Side-chain changes in a minibinder for Sesamum RPP13-like protein 3

This site poses a mixed chemical problem: a binder must pair with exposed strand backbone, cover hydrophobic side chains and accommodate nearby charges of both signs. The target is disease resistance RPP13-like protein 3 from Sesamum, possibly a single domain of it, and the binder has 79 residues.

Target sequence: MGGIGKSTLPREVYNHVDVAARFECRAWAAVSREFNPKEIIKSLMLQLLDREEKREMLEIMEKSDLQNVKNMLHQQLQGKRYFIVLDDVWQEEAWESLTGAFPDEEAYIEM

Starting binder: PPPVFIIPDVKFSFKKLSEEKAEEIKEKAREAVKSGDEDLAIALAVYAGILLSYSKNGGKAIEDAKEFFEELEEIKENQ

The predicted pose of the binder on its target:
Amino acid sequence: MGGIGKSTLPREVYNHVDVAARFECRAWAAVSREFNPKEIIKSLMLQLLDREEKREMLEIMEKSDLQNVKNMLHQQLQGKRYFIVLDDVWQEEAWESLTGAFPDEEAYIEM
Amino acid sequence: PPPVFIIPDVKFSFKKLSEEKAEEIKEKAREAVKSGDEDLAIALAVYAGILLSYSKNGGKAIEDAKEFFEELEEIKENQ
């Protein structure tokens, strides 16, 4: 815990505000410098799936290539009010590697 | 590094972490409520709370975020 390099306070904000009242589904994934896009998507999927669906879907994702798991996440989010957080994103390549996994056209807001 | 937020039709991140930036983001959230974009407003409010959690006053970030959500709801109700 102390040696992981992440604060628990940002996650508490994510969990303590009425985010669930506004969004049908939420997921939080830590990316890191040595990212694996398939593992990021699997982590998001496991947070989004109902308990009954997780085991079967994990087995399918293990056998699927990256494009297929992107399509699975895309389908899971389609038509839902979702809120996804990607933490610890050190490289644009990590974000770009996830292109196509999210259903909507994206406007990138940089402030 | 700051987190990346993804909601329908919008993804965003901010270049720097500061209390000043958090206040700018809160103002954007107020504007979003007034324009009827509630999903964006809530996501921006969460982001502001996360930015504040990285500041010297981060221990109050949860209470501040909750108070700000109440403010946004009041703005919406007065529209």

All structures and binding outcomes here are predictions from modeling, not measurements. Each round mutates the parent, meaning the best design so far.

Round 1. The binder takes lysine in place of Val4, isoleucine in place of Phe5, glycine in place of Asp9 and arginine in place of Gly59. Next to the parent, it is predicted to bind better. On the first strand, Lys4 keeps the backbone hydrogen bond to target Leu86, while Ile5 holds target Phe83 but loses Val85. Gly9 removes a negative charge beside target Asp104 and bonds to the backbone of Ala107. Arg59 makes no steady contact. Reduced repulsion plausibly helps, though no mutation is isolated. All four carry forward.

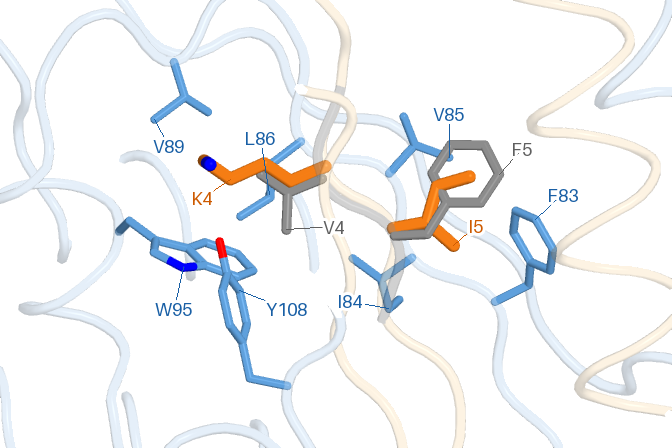
Binder Lys4 and Ile5 near target Phe83, Leu86 and Trp95, with old side chains gray, new ones orange and target residues blue. Each close-up shows one of several predicted models, with close polar atoms joined by dashes; a bond that most other predictions lack is treated as absent in the text.

Round 2. With tyrosine in place of Pro1, lysine in place of Val46, tryptophan in place of Gly58 and serine in place of Lys66, the binder fares far worse in simulations. No reliable pose emerges. In the parent, which stays, helical Val46 rests on target Val13 and Phe83, where burying a charge could be costly.

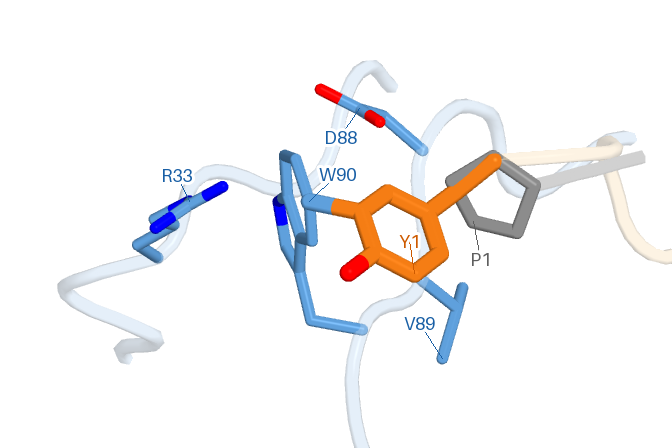
Tyrosine in place of binder Pro1, with target Asp88, Val89 and Trp90.

Round 3. Lysine in place of Ile7, phenylalanine in place of Pro8, valine in place of Tyr54 and tryptophan in place of Ile62 are predicted to make a much poorer binder. Its placement is uncertain, and the set is dropped. Ile7 normally meets target Phe23 and Phe83, an aromatic surface that probably suits lysine badly.

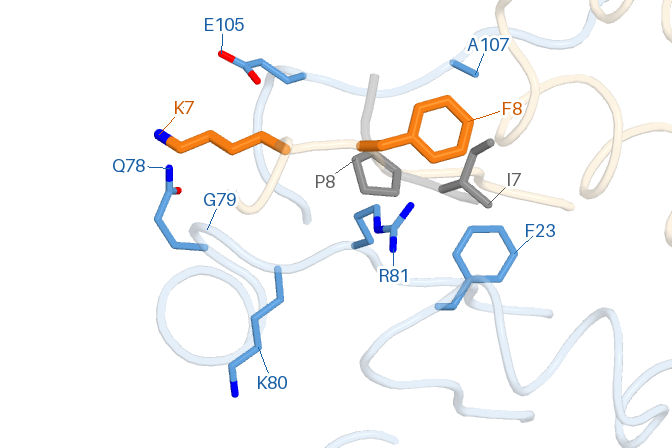
Binder Lys7 and Phe8, with target Phe23, Lys80 and Arg81.

Round 4. Were the binder to take arginine in place of Lys21, asparagine in place of Ile42, lysine in place of Leu44 and glutamate in place of Ala65, a large loss of binding would be expected. The model finds no dependable pose. The parent's Ile42 covers target Val19, Arg22 and Phe23, and its Ala65 touches Val13, so polar replacements may spoil the helices' hydrophobic face. None is kept.

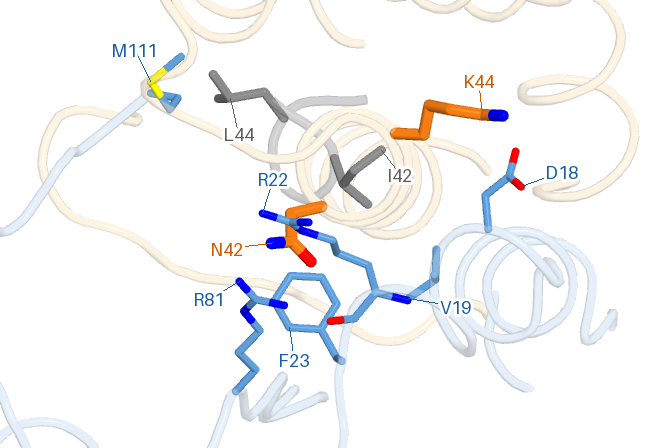
Binder Asn42 and Lys44, overlaid on the parent's pose, with target Val19, Arg22, Phe23 and Met111.

Round 5. This variant has leucine in place of Ile6, phenylalanine in place of Lys15, valine in place of Ile50 and leucine in place of Tyr54. It is predicted to bind far worse than the parent and has no settled pose. Ile6 ordinarily fits against target Ile84, Trp95 and Phe102, and leucine is less inclined to form a strand. Phenylalanine also cannot supply Lys15's salt bridge to target Glu110. Either could matter, and the parent stands.

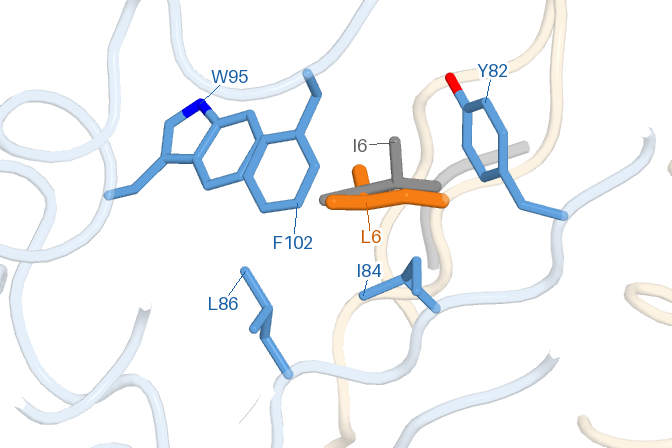
Leucine in place of binder Ile6, with target Ile84, Leu86, Trp95 and Phe102.

Round 6. With valine in place of Lys11, threonine in place of Ser53, serine in place of Gly58 and arginine in place of Glu73, the simulated complex is more favorable than the parent's. Val11, well suited to a strand, still lies against target Trp95 and Tyr108, although some backbone pairing is lost. Thr53 settles on target Leu9 and Pro10, while Ser58 only grazes Leu9. Arg73 forms a salt bridge with target Asp18. Elsewhere, binder Arg59 pairs with target Glu12 and binder Tyr54 hydrogen-bonds to target Asp87. Better packing and charge matching may share the credit, and this becomes the parent.

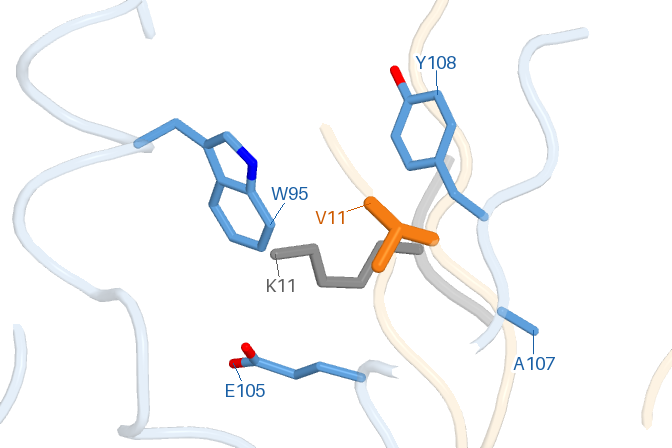
Valine in place of binder Lys11, with target Trp95, Ala107 and Tyr108.

Round 7. Tyrosine in place of Ile5, phenylalanine in place of Ile7 and tyrosine in place of Ser58 are predicted to leave a far poorer binder. The pose shifts: positions 5 and 7 leave target Phe83 for the region around Ile109, and binder Lys4 loses its backbone bond to target Leu86. Tyr58 leans on target Leu9. The starting design accommodated Phe5, so a ring there is not enough to explain the shift, but the combined bulk may be. The set is discarded.

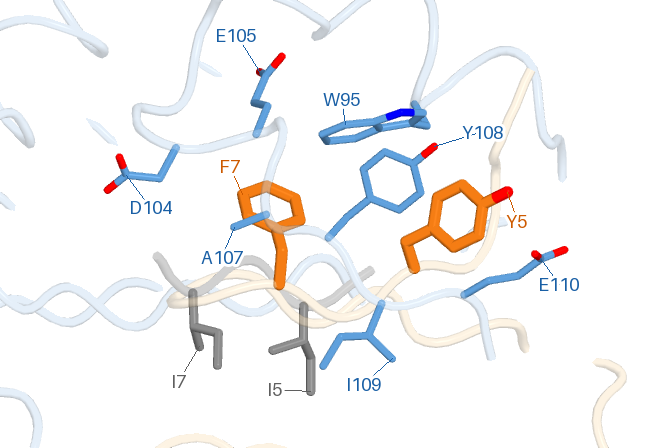
Binder Tyr5 and Phe7, with the parent overlaid, near target Tyr108, Ile109 and Glu110.

Round 8. Should the binder take leucine in place of both Val11 and Ser13, glutamine in place of Asp39 and arginine in place of Tyr54, predicted binding would fall sharply. No pose is trustworthy. Neutral glutamine cannot reproduce Asp39's salt bridges to target Arg22 and Arg81, and the leucines may disturb the second strand. The parent is retained.

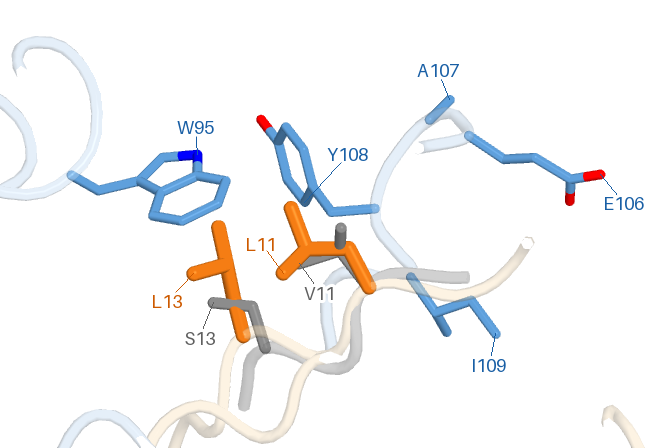
Binder Leu11 and Leu13, with target Trp95, Tyr108 and Ile109.

Round 9. The mutations are leucine in place of Ile5, glutamate in place of Ile6, arginine in place of Asp39 and histidine in place of Arg73. Beside the parent, this variant is predicted to bind much worse, and it cannot be placed reliably. In the parent's pose, Glu6 would bring charge into a hydrophobic pocket and Arg39 would face the target's arginines. Both are plausible liabilities, and nothing carries forward.

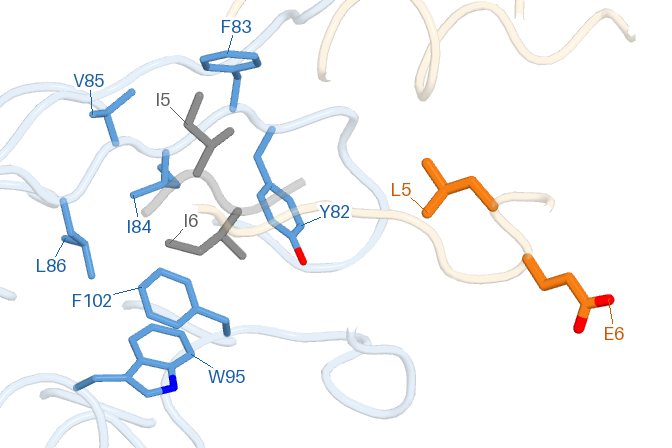
Binder Leu5 and Glu6, overlaid on the parent's pose, with target Phe83, Ile84, Trp95 and Phe102.

Round 10. Given tyrosine in place of Pro1, glutamine in place of Glu38, glutamate in place of Asp39 and tyrosine in place of Phe69, the binder is modeled to bind far less favorably. Tyr1 gains a hydrogen bond with target Asp88, and Tyr69 one with the backbone of target Val13. However, positions 38 and 39 both lose their salt bridges to target Arg22, though Glu39 keeps Arg81, and binder Lys76 now lies near Arg22. Leaving that arginine without an acidic partner may outweigh the new bonds. The parent stays.

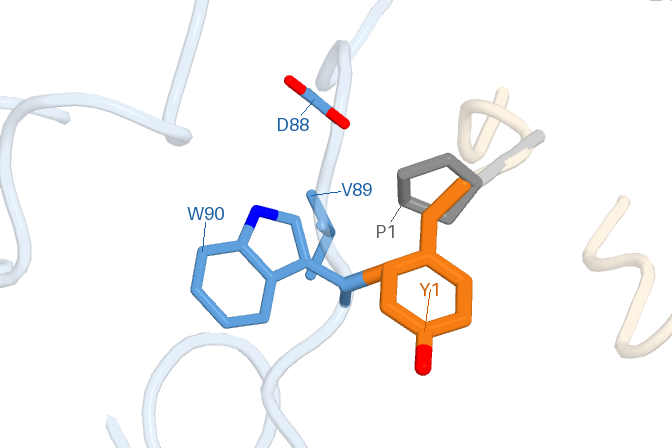
Binder Tyr1 and the Pro1 it replaces, with target Asp88, Val89 and Trp90.

Round 11. Serine in place of Pro2 is predicted to make a better binder than the parent. Proline has no steady contact in this terminal loop, serine merely brushes target Val89, and binder Ile50 loses touch with target Val13. The contacts do not explain the gain, though serine does free a backbone NH. It is kept.

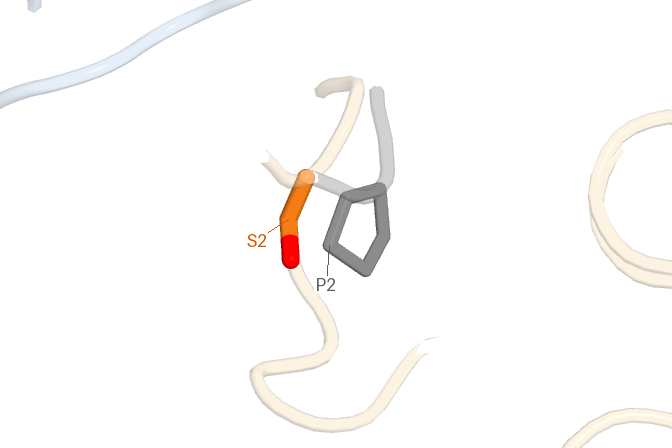
Serine in place of binder Pro2, with no target residue close enough to be drawn.

Round 12. Were the binder to take valine in place of both Gly9 and Ser58, and serine in place of Phe69, the computed result would be a large loss of binding. The pose is unresolved. Valine could strain the loop where Gly9 bonds to the backbone of target Asp104 and Ala107, and serine is too small to match Phe69's coverage of target Val13 and His16. These are set aside.

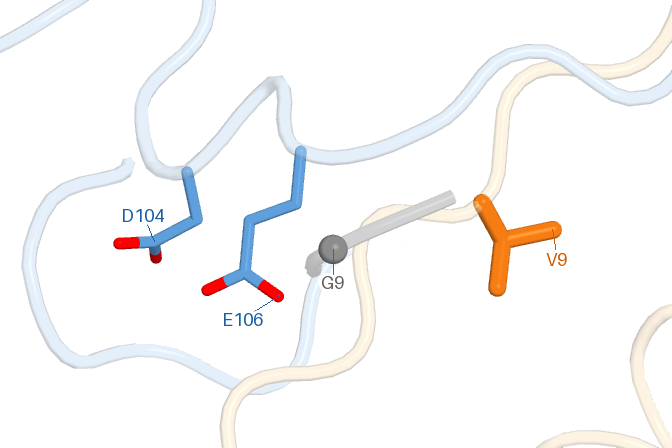
Binder Val9, overlaid on the parent's pose, with target Asp104 and Glu106.

Round 13. With glycine in place of Pro8, the binder is predicted to bind far worse than the parent. The proline ring's packing against target Tyr82 gives way to hydrogen bonds from the backbone of binder Gly8 and Gly9 to that residue. Because the mutation stands alone, it suggests that the ring's fit and rigidity between the strands are worth more than those bonds. Pro8 remains.

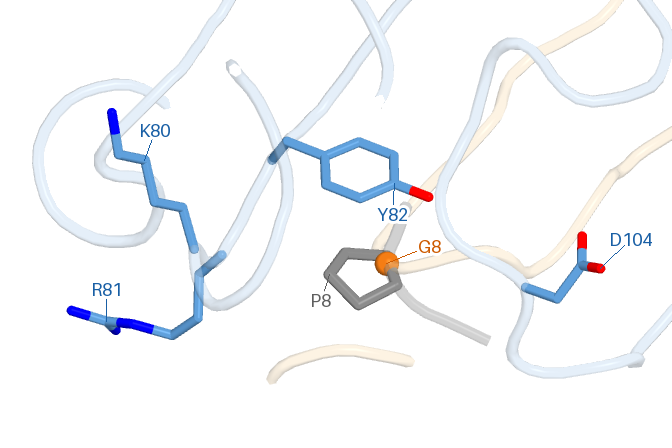
Glycine in place of binder Pro8, with target Arg81, Tyr82 and Asp104.

Round 14. A variant with proline in place of Ile6, aspartate in place of Gly9, lysine in place of Val11 and serine in place of Thr53 binds much less favorably in simulations. It lacks a credible pose and is dropped. The last three mutations restore starting residues, which casts suspicion on Pro6: it has no backbone NH for pairing with target Ile84. The reversions may also undo earlier gains.

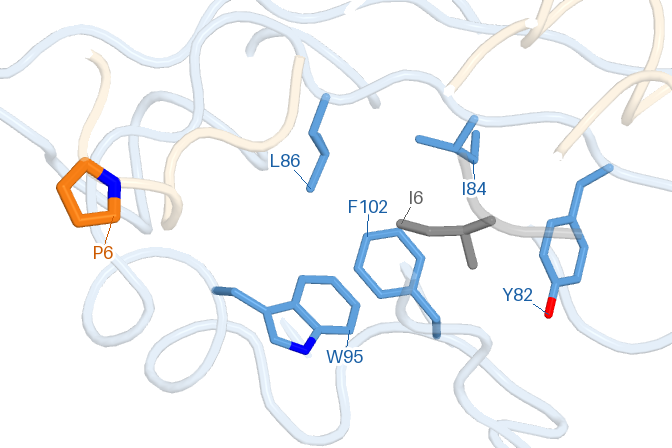
Binder Pro6, overlaid on the parent's pose, with target Ile84, Leu86 and Trp95.

Round 15. Leucine in place of Ile6, isoleucine in place of Pro8 and serine in place of both Glu38 and Lys66 are predicted to leave a far poorer binder. No convincing pose results, so the parent stands. Removing Pro8 from target Tyr82 was costly by itself in round 13 and may be again. Leu6 recurs from round 5 but is never tested alone.

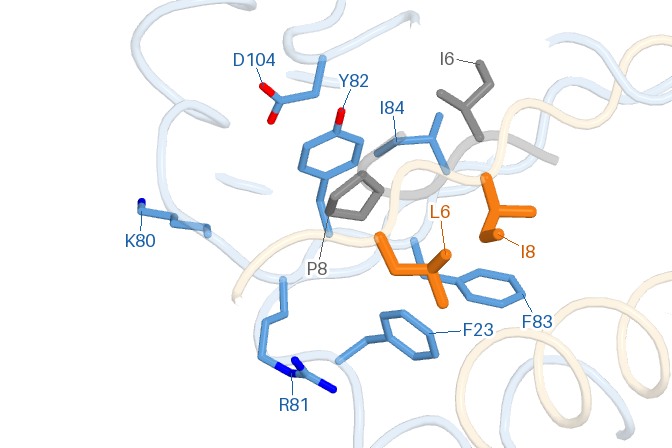
Binder Leu6 and Ile8, overlaid on the parent's pose, with target Tyr82, Phe83 and Ile84.

Round 16. Were the binder to take leucine in place of both Phe12 and Glu38, and valine in place of Ile62, an improvement in binding would be expected. Leu12 still rests on target Ile109, and Val62 on target Leu9 and Glu12. Leu38 gives up the salt bridge to target Arg22 but still packs against it, which appears acceptable while binder Asp39 supplies the countercharge. Binder Ser2 gains a backbone hydrogen bond with target Val89. No mutation can be singled out, and all three are kept.

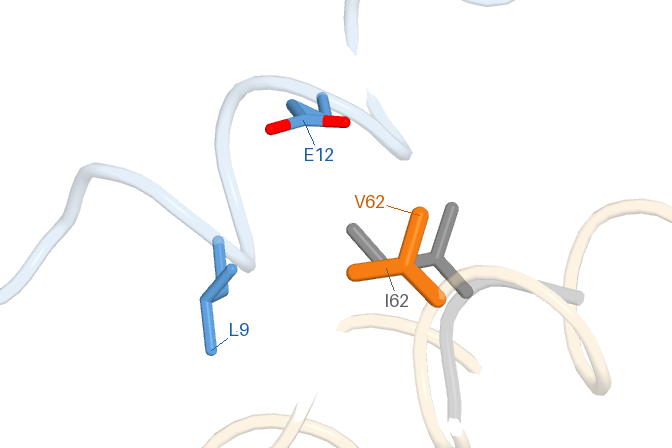
Valine in place of binder Ile62, with target Leu9 and Glu12.

The round 16 variant is the best overall, with a confidently modeled interface and far better predicted binding than the starting design.

Final binder: PSPKIIIPGVVLSFKKLSEEKAEEIKEKAREAVKSGDLDLAIALAVYAGILLTYSKNSRKAVEDAKEFFEELREIKENQ

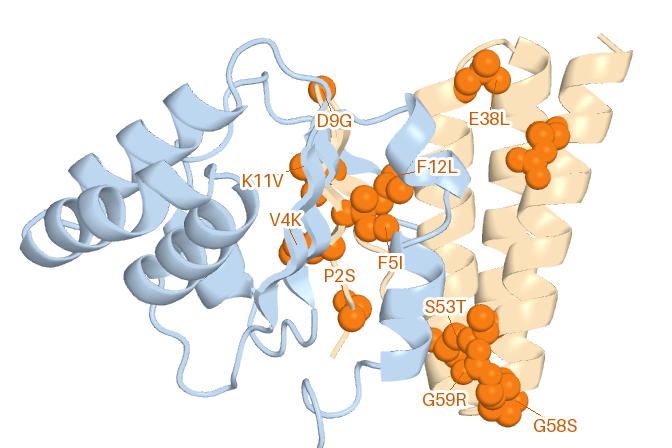
The final complex, with the target pale blue, the binder pale orange and side chains that differ from the start as orange spheres.

The predictions favor a binder that pairs backbone with target Ile84 and Leu86 through positions 6 and 4, and with target Ala107 and Ile109 through positions 11 and 13. Branched hydrophobic residues suit these strands: isoleucine at 5 to 7 against target Phe23, Phe83, Trp95 and Phe102, and Val11 against target Tyr108. Pro8 and Ser2 have the most direct support, since only those positions are tested alone, and Gly9 avoids a like charge near target Asp104.

On the helices, the models favor nonpolar residues at 42, 46, 50, 62, 65 and 69. Charges work best opposite partners, with Asp39 facing target Arg22 and Arg81, Arg59 facing target Glu12, and Arg73 facing target Asp18. The predictions argue against replacing Pro8 and, less certainly because the mutations come in groups, against charges on the hydrophobic face, proline at 6, paired aromatic rings at 5 and 7, and leaving target Arg22 without an acidic partner.